Nanobody substitutions against a cyanobacterial GIY-YIG nuclease family protein

Target, a GIY-YIG nuclease family protein from Cyanobacteriota: MSSGIFAVANIGKYRLYVGETHQLKTRWAKMMAMFVQGTFPSKKIQQAWQESGKERRFTFHTAQQISEEKTIFNYRQFLKDMGADDT

Starting nanobody, numbered sequentially along the chain: QVQLVESGGGLVQPGGSLRLSCAASGFTFSNYDMNWYRQVPGQGLEWVTSILDDGYIDYADSVKGRFTVSRDNPKSTVSLQMNSLKPEDTGVYYCMALLFGYRIIYHWGQGTQVTVSS

Every structure here, and every gain, loss or tie in binding, was computed rather than measured.

The first candidate carried S50P and R103A. Binder S50 in CDR2 had grazed target A29, and R103 in CDR3 had hydrogen-bonded to the backbone of target K54. The pair probably left the binder holding the target less tightly. No reliable pose emerged, but alanine cannot make that side-chain bond, and proline may have strained its strand.

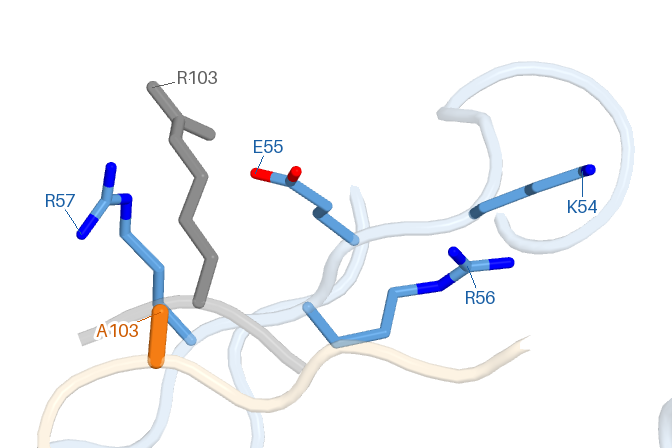
R103A near target K54 and R56, with the old side chain gray, the new one orange and target residues blue. Throughout, dashed lines are the polar contacts of just the one model drawn; the discussion ignores those that don't recur across predictions.

Y102V and I104K both fell in CDR3. Y102 had brushed target R57 and F58, while I104 had packed against target W28, R56, R57 and F58 and paired backbones with R56. Applied to the starting design, they were predicted to disfavor binding. The placement was uncertain; lysine plausibly brought unwelcome charge beside aromatic rings and arginines.

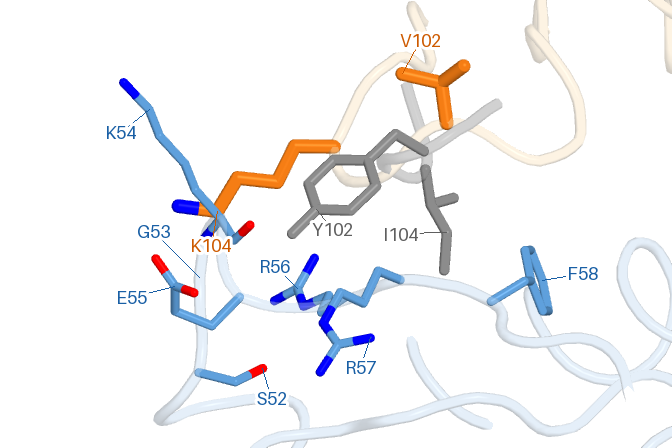
I104K and Y102V, overlaid on the earlier pose, near target R56, R57 and F58.

Next came N35T in CDR1 and Y106H in CDR3. N35 had just reached target A29; Y106 had lain against target M32 and W49 and hydrogen-bonded to target R56. After these substitutions, the binder likely bound more loosely. The shorter histidine may have missed tyrosine's partners, though the model was too unsure to show it.

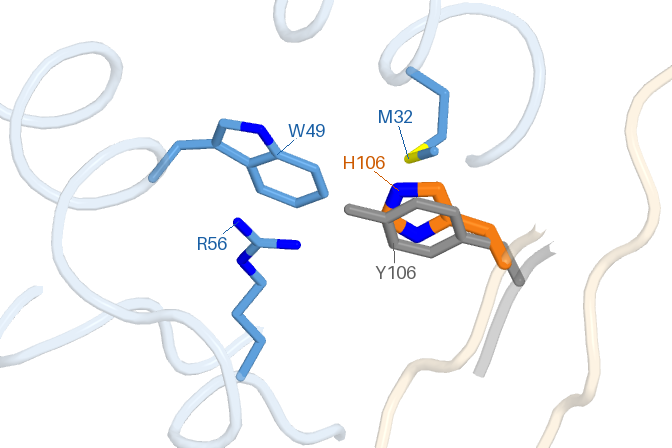
Y106H near target M32, W49 and R56.

F100Y, R103K and I104V were conservative CDR3 substitutions. F100 had rested on target L24, K25 and F58, R103 had bonded to target K54, and I104 had sat against target W28 and R56 to F58. The set was flagged as a possible affinity loss. No dependable pose resulted; an added hydroxyl and a shortened side chain may both have suited this largely nonpolar patch poorly.

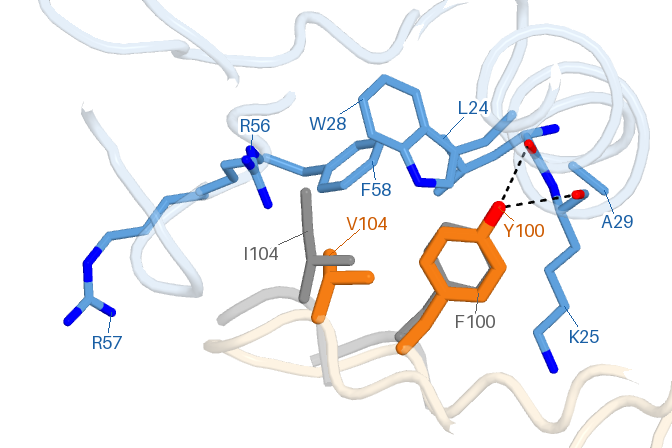
F100Y and I104V near target L24, K25, W28 and F58.

Y56K and Y102Q replaced tyrosines that had only skimmed the target, the former (CDR2) at T26 and the latter at R57 and F58. Predicted binding went down. The complex could not be modelled with confidence, and such faint original contacts did not explain the loss.

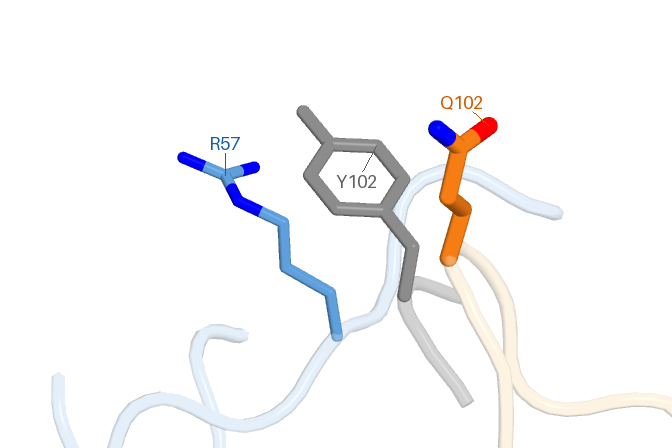
Y102Q near target R57.

F100L and Y102T removed the CDR3 rings that had packed on target L24, K25 and F58 and brushed R57 and F58, respectively. They probably left the binder gripping more tightly, and this became the best design so far. L100 kept its predecessor's partners and added target W28, while T102 formed a backbone hydrogen bond with target F58. Smaller side chains may have let the loop settle against that strand.

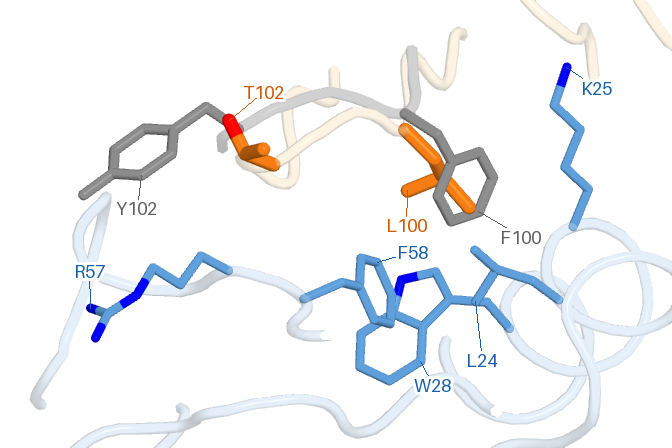
F100L and Y102T near target L24, K25, W28 and F58.

Another candidate combined D53W and G101Q. D53 in CDR2 had formed a salt bridge with target K25, and G101 in CDR3 had grazed target F58. Applied to the best design so far, the pair disfavored binding in the prediction. The pose was unresolved, but tryptophan cannot form the salt bridge, and the loop may have needed glycine's flexibility.

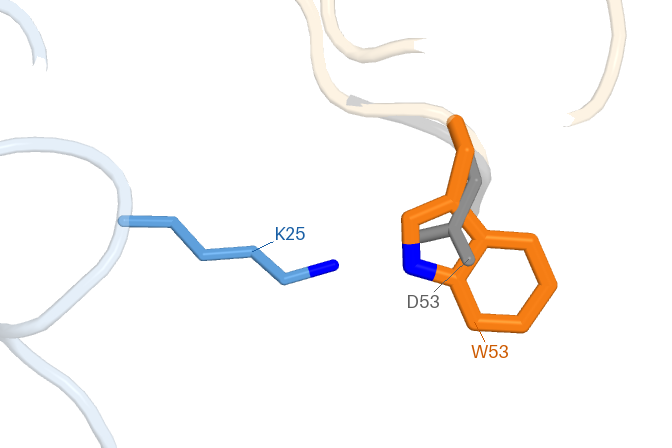
D53W near target K25.

S50A and D53P altered the light touch on target A29 and the same bridge to target K25. Afterward, the binder likely bound far more loosely. No trustworthy pose was found. Losing the charge again was a plausible cause, perhaps compounded by proline constraining CDR2.

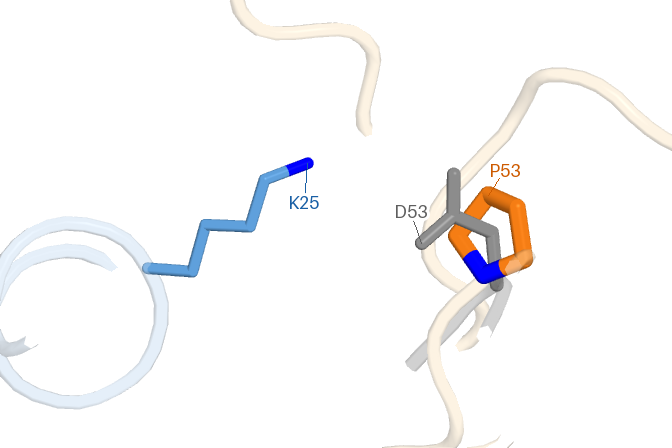
D53P near target K25.

D58Y, L98K and R103N came together. Binder D58 in CDR2 had by now formed a salt bridge with target K30, L98 in CDR3 had packed against target W28, and R103 had only brushed target R56 and R57. The flag was a possible large affinity loss. The binder could not be placed reliably; giving up an acid and adding a lysine probably suited this lysine-bearing helix badly.

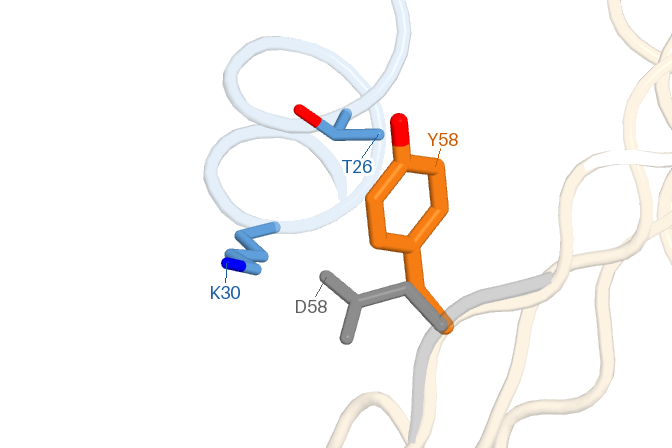
D58Y, overlaid on the earlier pose, near target T26 and K30.

I104Y and Y106S changed the residue lying against target W28 and R56 to F58, and the one against target M32, W49 and R56. Predicted binding went down sharply. No credible pose emerged. Tyrosine may have been too bulky at 104, while serine offered little packing surface.

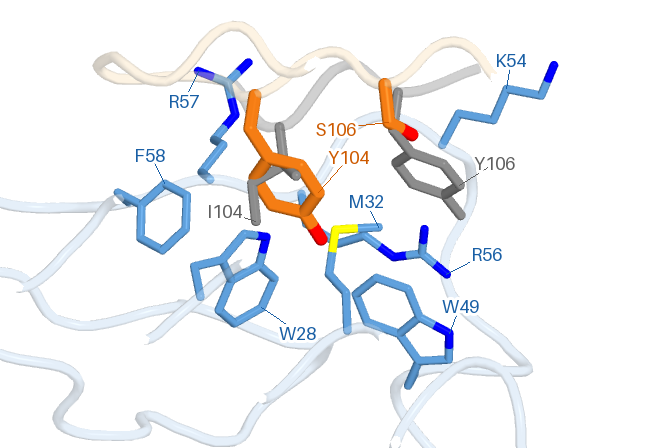
I104Y and Y106S near target W28, M32, W49 and R56.

D33E lengthened the CDR1 acid bridged to target K25, and L98E replaced the leucine against target W28. They probably left the binder attached far less tightly. The geometry remained uncertain, but burying a carboxylate beside tryptophan would be costly, and the longer acid may have misaligned the bridge.

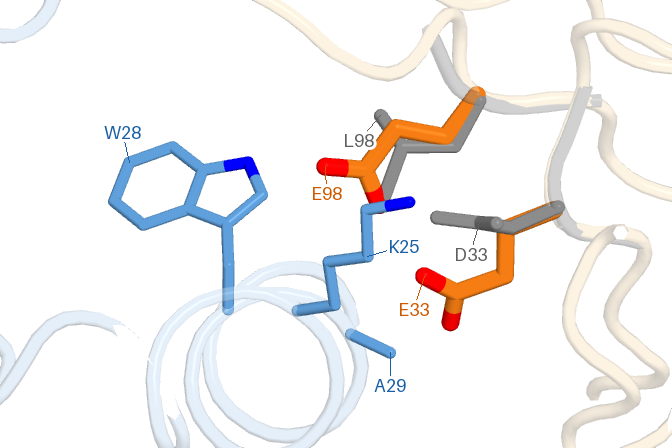
L98E and D33E, overlaid on the earlier pose, near target K25, W28 and A29.

L100S and Y106G shrank two CDR3 side chains. L100 had packed against target L24, K25, W28 and F58, and Y106 against target M32, W49 and R56. Applied to the best design so far, they were predicted to disfavor binding strongly. The pose was indeterminate, and the loss of so much nonpolar surface was a likely reason.

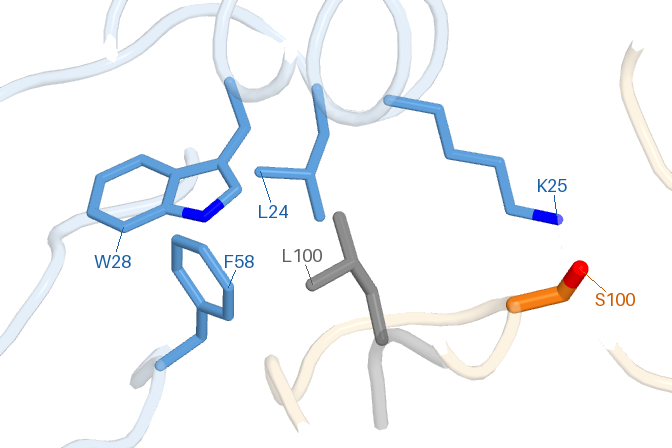
L100S, overlaid on the earlier pose, near target L24, K25, W28 and F58.

L100F and T102G changed that same leucine and the threonine whose backbone had bonded to target F58. After both, the binder likely bound as before, and the best design so far stood. F100 traded target W28 for F60, and G102 kept the backbone bond. This suggested that the earlier gain owed more to replacing Y102 than to leucine at 100.

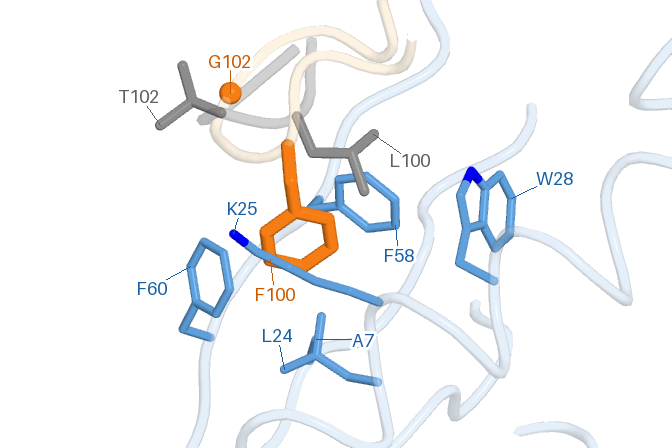
L100F and T102G near target L24, W28, F58 and F60.

Y56R, I104M and Y106D followed. Y56 had packed on target T26, I104 on target W28 and R56 to F58, and Y106 on target M32, W49 and R56. The trio was flagged as a possible affinity gain and became the best design so far. Binder R56 hydrogen-bonded to the backbone of target H22, and M104 reached target A9 as well, though its backbone bond was lost. D106 retained only target M32, and framework Y37 stopped packing on target A29. The longer reach at 56 and 104 may have outweighed these losses, but no substitution was isolated.

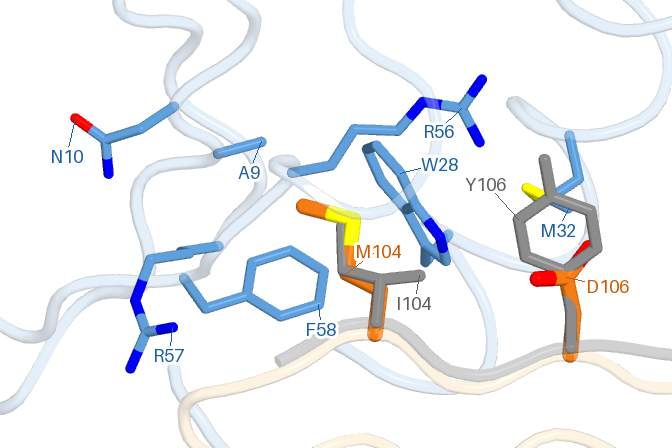
I104M and Y106D near target A9, W28, M32 and R56.

L100F and T102G were then tried on this new background, where L100 had kept its packing and T102 its bond to target F58. Predicted binding stayed put, and neither was retained. F100 touched the same residues as leucine, while G102 lost the bond and only grazed target R57. M104 gained target M32 and a backbone bond to target R56 but left R57, so the shifts may have cancelled.

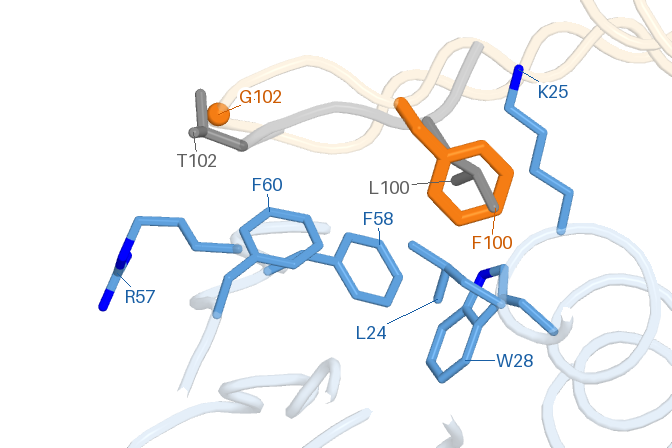
L100F and T102G near target W28, R57 and F58.

L98M and T102A replaced the leucine against target W28 and the threonine paired with target F58. They probably left the binder holding far more tightly, giving a new best design so far. M98 shifted onto target K25 and A29, and A102 preserved the backbone bond. Flexible methionine may have fitted the helix better, although alanine could have contributed too.

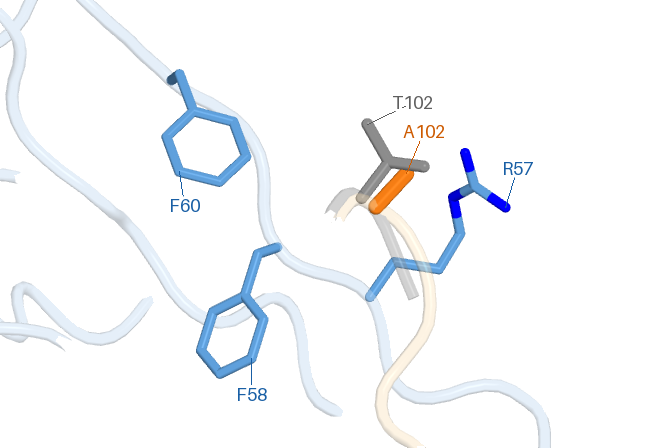
T102A near target R57, F58 and F60.

D58F, L100M and G101R altered the salt bridge to target K30, the packing on target K25, W28 and F58, and a slight touch on target F58, respectively. Applied to the best design so far, they strongly disfavored predicted binding. Binder F58 lay on target T26 instead, M100 added target L24, and R101 still made little contact. Y37 regained target A29, but binder R56 lost its bond to target H22, and M98 left target K25 and A29. The extra packing apparently could not replace these contacts and the salt bridge.

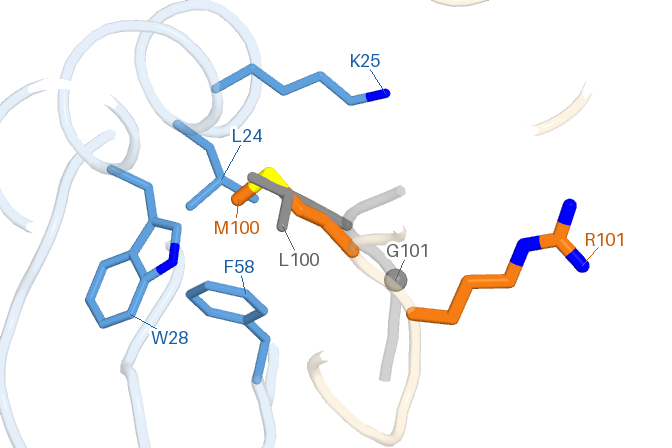
L100M and G101R near target L24, K25, W28 and F58.

The best design overall carried Y56R, L98M, F100L, Y102A, I104M and Y106D. It had a confidently modelled interface and was predicted to bind far better than the start.

Final sequence: QVQLVESGGGLVQPGGSLRLSCAASGFTFSNYDMNWYRQVPGQGLEWVTSILDDGRIDYADSVKGRFTVSRDNPKSTVSLQMNSLKPEDTGVYYCMAMLLGARMIDHWGQGTQVTVSS

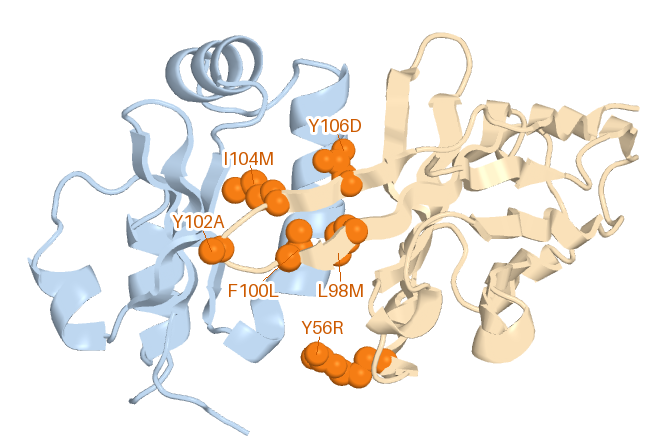
The final complex, with the target pale blue, the binder pale orange and side chains that differ from the start as orange spheres.

Overall, the predictions favored acids facing the target's helical lysines: binder D33 and D53 at K25, and binder D58 at K30. They favored nonpolar CDR3 side chains over the target patch around K25, W28, A29 and F58, with methionine at 98 and 104 and leucine or phenylalanine at 100. Binder position 102 suited a small residue whose backbone could approach target F58, and arginine at 56 reached target H22. Framework Y37, L45 and W47, never varied, covered the target helix from A29 to Q37.

The predictions argued against removing those acids, adding prolines to CDR2, replacing G101, or placing charged or small polar residues at 98, 100 or 104. Binder position 106 was less clear, since aspartate appeared in a gain while histidine, serine and glycine appeared in losses. Because every candidate combined substitutions, each single-position preference remained an inference.